Minibinder design against TsaE

The target is the tRNA threonylcarbamoyladenosine biosynthesis protein TsaE from the Microgenomates group.

Target sequence: MNKTFITHSAKQTQQIGRNIAASTLPGHPIVLMGDLGSGKTTFVQGFGSYFGFKRMTSPTYTFIKSYKVTSQISENTSYWINHIDLYRATTISDIHSLGVSDLLHDPLSWTLIEWPELILSLLPEKSTVIKFTQPNKNTRKIVVSHNQTI

Starting binder: MSIDDMSDEEFYEYVLEAIKEIKSSPSPKDLAERLIELVRELAGSESEAAKSSFGPIAAYADFKIDKVKPDDEEEKDDVESARQELQELKSQ

Structure prediction before any mutation:
């Protein structure tokens, strides 16, 4: 069964992102489906805030930006947040040069992917899917499915 | 060529091209037909790559069909029929 959230502000959407970060295991991609302005990047900002990151922006021109998690689950293991934005990617070569396949299976990372169309066939079965729609001007609808919780 | 006959690389390219065609669909009916055709092929495949990606691709199809705005009653019926088939395929 999917979990559905209705939000009425960017702050509420950020809170959903923060809550998902607190309850989601690393190692499984999180794909974000939605149009421009539907709340995807706002969600990512909330997600990163759980780990102390204040200024996450979509890497639309560089495709990937990675953030080292300093709140360690294990003393000898570093965890990462990978924020991927494929909006401007047009070819399989873009995907291969980025090493995306390795990131999709990295057990030490939360990998969040905006605009996942080019990589749908590469996604593992345990991928979390989050759909963002805008039912009206001041409202966002966020549907989370296949989330791998603690 | 059946998905089951494809190498992993052939499968990835096949899906990529299908997605490009879906994004360029000239009408709600054509978009719905292409989405369902893709999901149906994946649902019937024994390929490990197809099985692994089925959930994410079906979720994409669901997302795209929900955004379709049919122009007339015939297209509305076509899109609703496709949406119903999608739900059946997802429940297999």
């Amino acid at each position: 069964m999917n979990k559905t959230f209705i939000t009425h502000s960017a702050k509420q959407t950020q809170q959903i992102g923060r809550n998902i970060a607190a309850s989601t295991l690393p190692g499984h991609p999180i794909v974000l489906m939605g149009d421009l302005g539907s709340g995807k990047t706002t969600f990512v900002q909330g997600f990163g805030s759980y780990f102390g990151f204040k200024r996450m922006t979509s890497p639309t021109y560089t495709f990937i930006k990675s953030y080292k998690v300093t709140s360690q689950i294990s003393e000898n293991t570093s965890y990462w947040i990978n924020h991927i934005d494929l909006y401007r990617a047009t070819t399989i070569s873009d995907i291969h040069s980025l090493g995306v396949s390795d990131l999709l299976h990295d057990p030490l990372s939360w990998t969040l992917i905006e605009w996942p169309e080019l990589i749908l066939s590469l996604l593992p079965e345990k991928s979390t899917v989050i759909k963002f729609t805008q039912p009206n001007k001041n409202t966002r609808k966020i549907v989370v499915s296949h989330n791998q919780t603690i | 060529m059946s998905i089951d006959d494809m190498s992993d690389e052939e499968f990835y390219e096949y899906v990529l091209e299908a997605i490009k065609e879906i994004k360029s669909s000239p009408s709600p009916k054509d978009l719905a037909e292409r989405l369902i055709e893709l999901v149906r092929e994946l649902a019937g495949s024994e390929s490990e790559a197809a099985k692994s990606s089925f959930g994410p691709i079906a979720a994409y199809a669901d997302f795209k069909i929900d955004k379709v705005k049919p122009d007339d009653e015939e297209e509305k019926d076509d899109v609703e029929s496709a949406r119903q088939e999608l739900q059946e395929l997802k429940s297999q």

Nothing here was measured in a lab; every structure and outcome is a computer prediction.

The first step swaps L16F in the binder's first helix, and predicted affinity rises. Leucine reaches only the target's L118, while phenylalanine also lies against T91 and I92, so the longer hydrophobic reach may be what helps. Nearby, binder K23 forms a salt bridge with target E117, though binder S52 loses a hydrogen bond to the backbone of target E125. This design becomes the template, the running best on which further swaps are made.

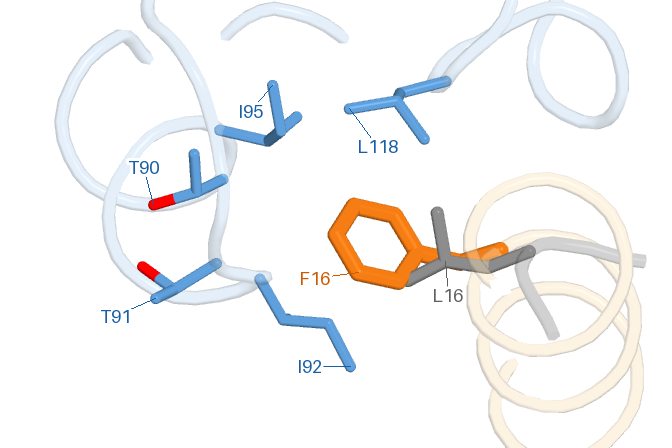
L16F beside target T91, I92 and L118, with the old side chain in gray, the new one in orange and target residues in blue. In every panel, a dashed line is a polar contact in that particular model; the discussion ignores those that don't recur across predictions.

F16Y, K23Y and Y60G together score far below the template, and the model finds no convincing way to dock the variant. The swaps add a hydroxyl beside target I92 and L118, remove the salt bridge to E117, and strip out a third-helix ring that covers M33, E117 and L120. Any of these could contribute, and none is kept.

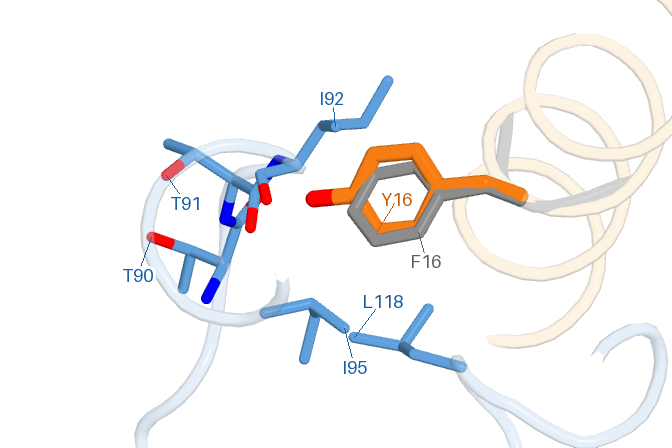
F16Y, overlaid on the earlier design's pose, near target T91, I92 and L118.

Y12A, in the first helix, weakens the modelled interaction. Tyrosine rests on target S121 and L122, which alanine only grazes. Lost surface contact is the likely cost in this template, so tyrosine stays.

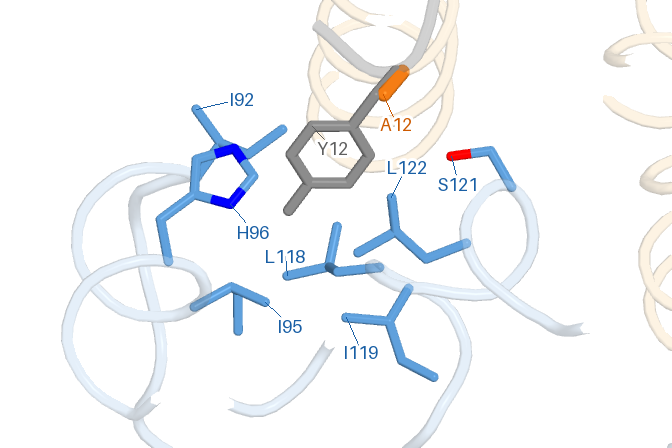
Y12A with target I92, S121 and L122.

With Y12N, predicted affinity holds about level. Asparagine still meets target L122 and makes a hydrogen bond to S121, which suggests that a smaller polar side chain can stand in for the ring. The template is unchanged.

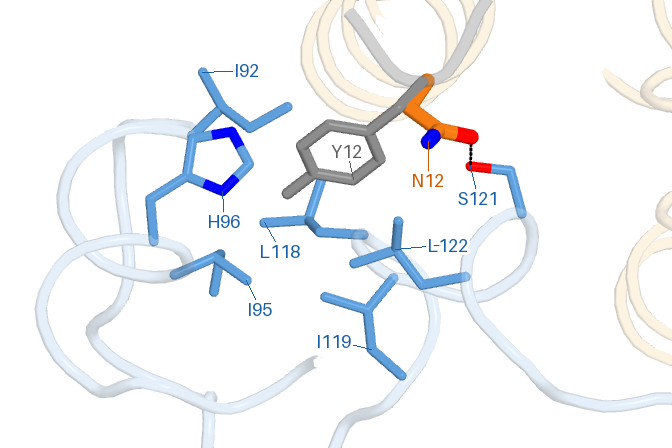
Y12N with target L118, S121 and L122.

P56V, in the third helix, is a predicted gain and is carried forward. Proline touches target L123, and valine adds V129 on a neighboring strand. The backbone of binder A59 also picks up a hydrogen bond to target K131. Valine probably fills this hydrophobic patch better, and it restores a backbone NH to the helix.

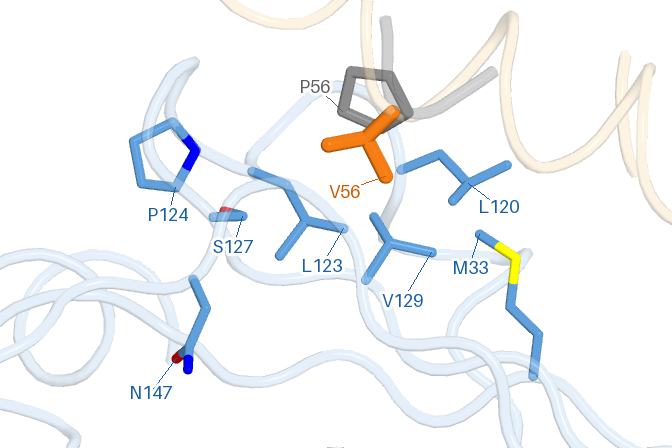
P56V among target L120, L123 and V129.

E13A makes no real difference to the prediction. The first-helix glutamate leans on target I92, and alanine almost loses touch with it, so that contact seems to matter little. The template keeps E13.

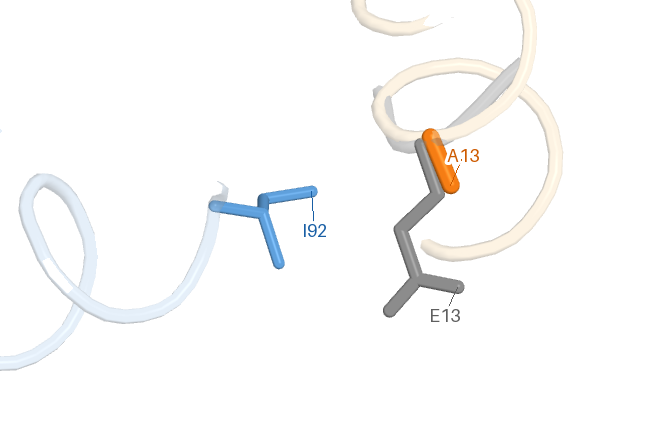
E13A next to target I92.

I19R, S53N and Y60F give what is expected to be a much weaker binder, with no reliable model of the complex. In the template, I19 sits against target E117, S53 against S121, and Y60 across M33, E117 and L120. A long charged side chain, a larger polar one and a missing hydroxyl arrive at once, so their effects cannot be separated. All are dropped.

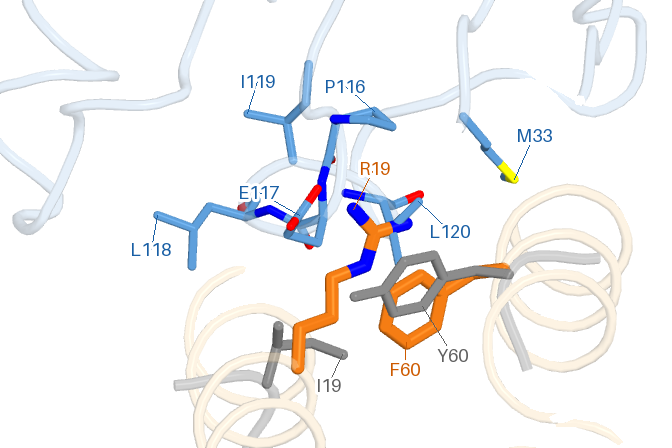
Y60F and I19R, superimposed on the earlier design's pose, near target M33, E117 and L120.

F63P brings a large predicted loss and is discarded. The phenylalanine, in the third helix, covers target M33, G34 and K131, whereas proline only brushes K131 and T133. Binder A59 loses its contacts with target V129 and K131, and the backbone hydrogen bond between binder S52 and target E125 goes too. Losing the ring probably loosens this face, and proline may distort the helix as well.

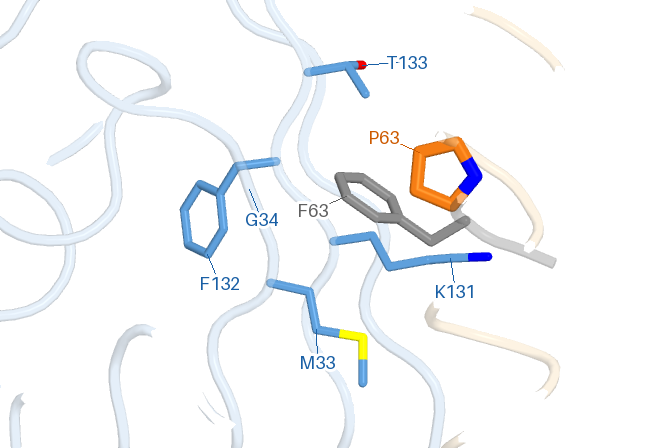
F63P facing target M33, G34, K131 and T133.

The modelled interaction gets stronger with G55S, D62E and K67V, all in the third helix. Aspartate at 62 hardly reaches target K131, but the longer glutamate forms a salt bridge with it. Valine at 67 gives up lysine's salt bridge to target D35 and just skims T133, while serine at 55 comes faintly within reach of E125 and H146. Binder Y12 also gains contacts with target I92 and the L118 backbone. No swap can be credited alone, and all three enter the template.

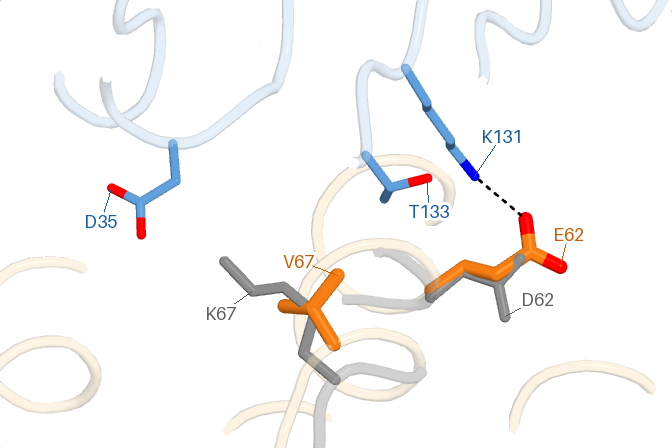
D62E and K67V with target D35, K131 and T133.

F16M scores about even with the template. Methionine keeps the contacts with target I92 and L118 and gives up T91, suggesting that a long hydrophobic side chain serves here without being aromatic. F16 is retained.

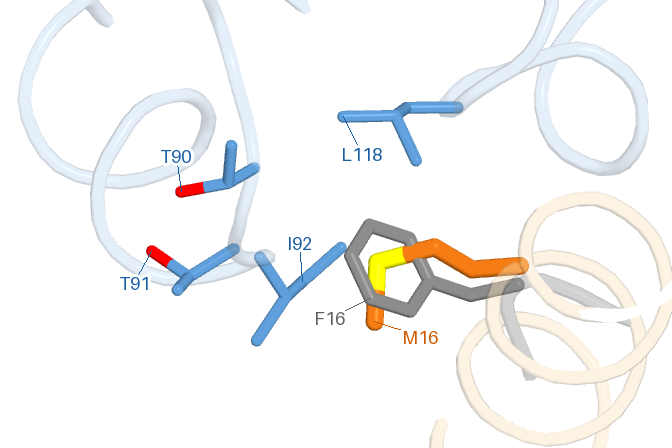
F16M beside target T91, I92 and L118.

Predicted affinity falls with F11T. The first-helix phenylalanine lies on target S121, and the shorter threonine scarcely reaches it. Binder I57 now meets S121, but apparently cannot make up for the ring, so F11 stays.

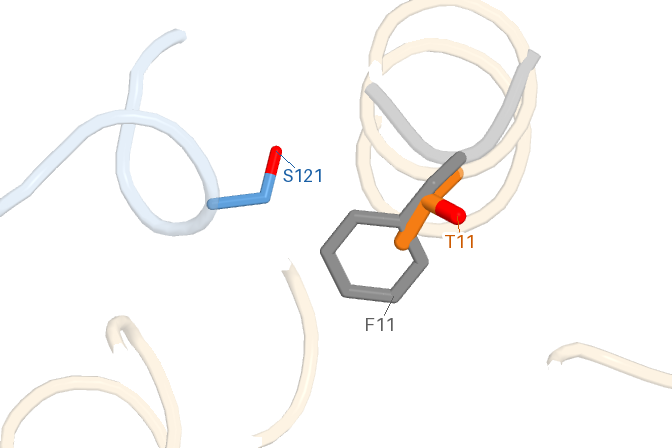
F11T next to target S121.

I19L, S53M and F63Y score far below the template and are set aside. Leucine at 19 keeps target L120 but loses E117, and methionine at 53 still touches S121. Tyrosine at 63 preserves the ring's contacts and adds a hydrogen bond to the backbone of target D35. Binder F11 slips off target S121, and Y12 shifts toward it from I92 and L118. These modest changes do not readily explain so large a drop or single out a swap.

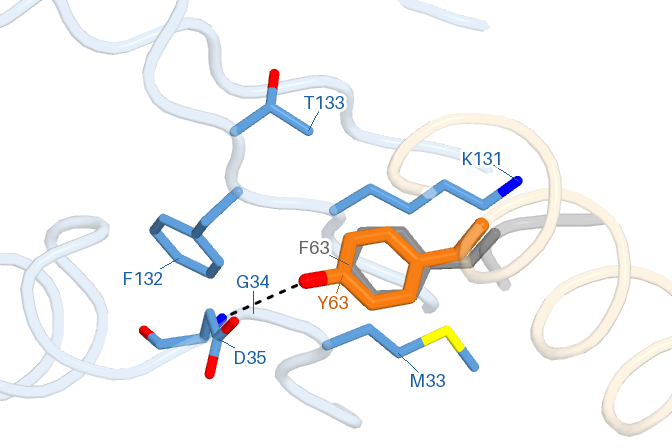
F63Y with target M33, G34, D35 and K131.

Y12A combined with L35A is expected to give a stronger binder, and both swaps join the template. Alanine at 12 gives up tyrosine's contacts with target I92, H96, L122 and the L118 backbone. Binder position 35, in the second helix, has no lasting target contact before or after. Elsewhere, binder F16 moves from target T91 and I92 toward E117, Y60 gains a hydrogen bond to E117, and F63 reaches T133. The binder may be settling into a better fit. Y12A alone was a predicted loss on an earlier template, so the difference could come from L35A, the intervening swaps, or both.

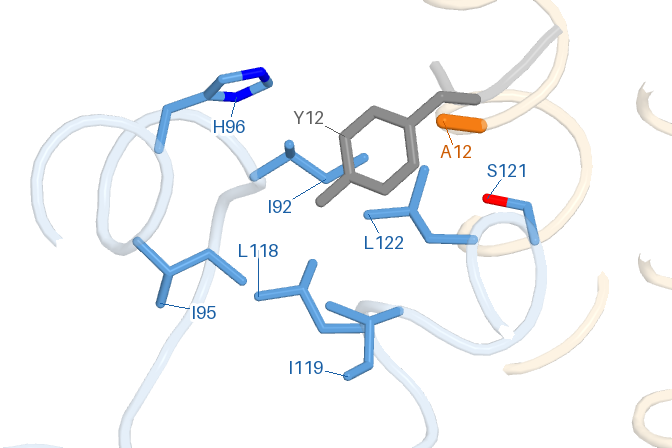
Y12A near target I92, H96, L118, S121 and L122.

Predicted affinity drops sharply with Y60I, which yields no trustworthy docked structure. Tyrosine spans target M33, E117 and L120 and hydrogen-bonds to E117. Isoleucine is shorter and has no hydroxyl, so it probably can do neither job. This swap comes alone, showing that the prediction depends heavily on position 60, and Y60 stays.

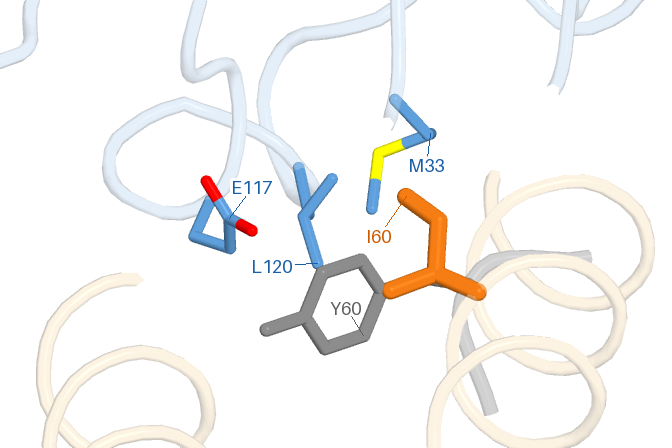
Y60I with target M33, E117 and L120.

F63V makes the modelled interaction much weaker and is not kept. Of the ring's contacts with target M33, G34, K131 and T133, valine retains only K131. Binder I19 also loses target L120, and the backbone link from binder S52 to target E125 breaks. Since valine fails much as proline did, the missing broad ring is the likelier common cause.

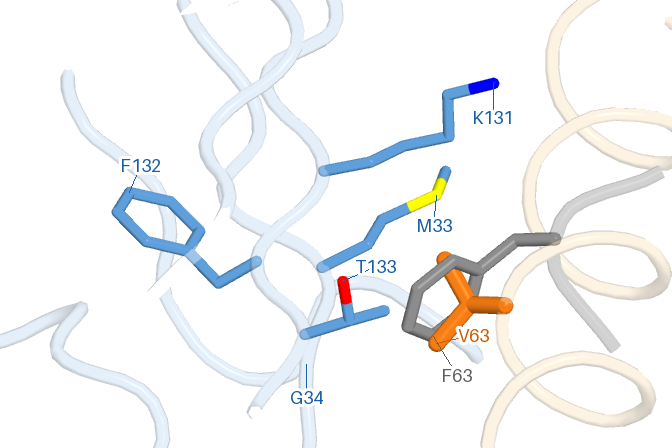
F63V facing target M33, G34, K131 and T133.

F16M with I19W scores below the template, which stays as it is. Methionine keeps target L118 but loses E117, tryptophan touches E117 and L120 just as isoleucine does, and binder F63 loses target T133. F16M was neutral on an earlier template, which casts suspicion on the bulky tryptophan without isolating it.

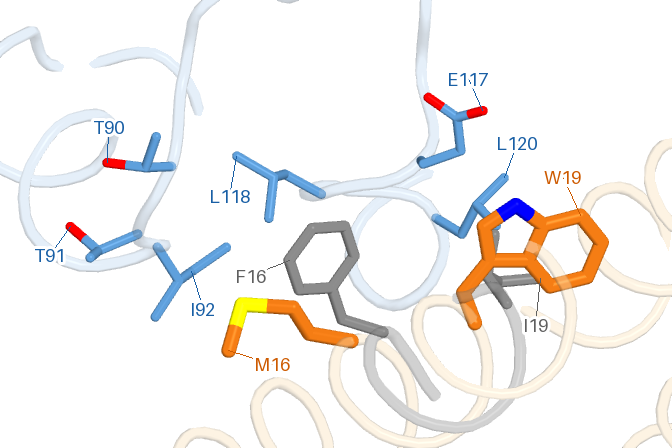
F16M and I19W near target E117, L118 and L120.

The best design overall carries Y12A, L16F, L35A, G55S, P56V, D62E and K67V. It scores far above the starting binder, and its interface is predicted with confidence.

Final binder: MSIDDMSDEEFAEYVFEAIKEIKSSPSPKDLAERAIELVRELAGSESEAAKSSFSVIAAYAEFKIDVVKPDDEEEKDDVESARQELQELKSQ

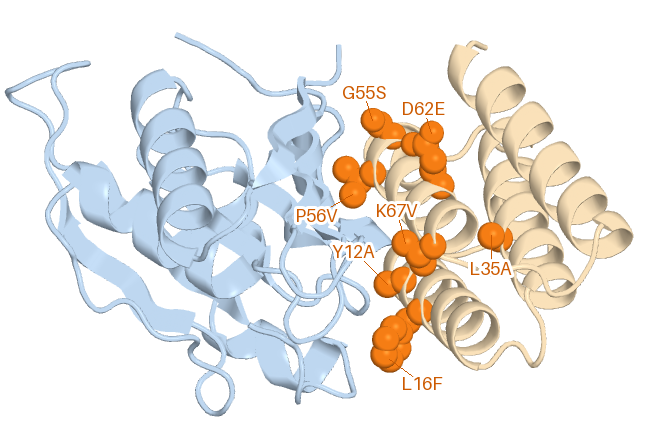
The final complex, with the target in pale blue, the binder in pale orange and the side chains that differ from the start as orange spheres.

The predictions favor a binder that lays its first and third helices over the target's E117 to L123 stretch and the adjacent strands. Two rings stand out: Y60, covering target M33 and L120 with a hydrogen bond to E117, and F63, covering M33, G34, K131 and T133. Around them, the models favor a large hydrophobic side chain at 11 against target S121, a long one at 16 against L118, and valine at 56 against L123. Isoleucine at 19 and serine at 53 are worth keeping, though neither was tested alone. The best design also pairs K23 with target E117 and E62 with K131, and makes backbone hydrogen bonds from S52 and A59.

Positions 12 and 13 are more forgiving, though alanine at 12 depends on context. The predictions argue against shrinking the rings at 11, 60 or 63, and against proline at 63. They also advise caution with bulky or charged replacements at 19, which appeared only in combinations predicted to weaken binding.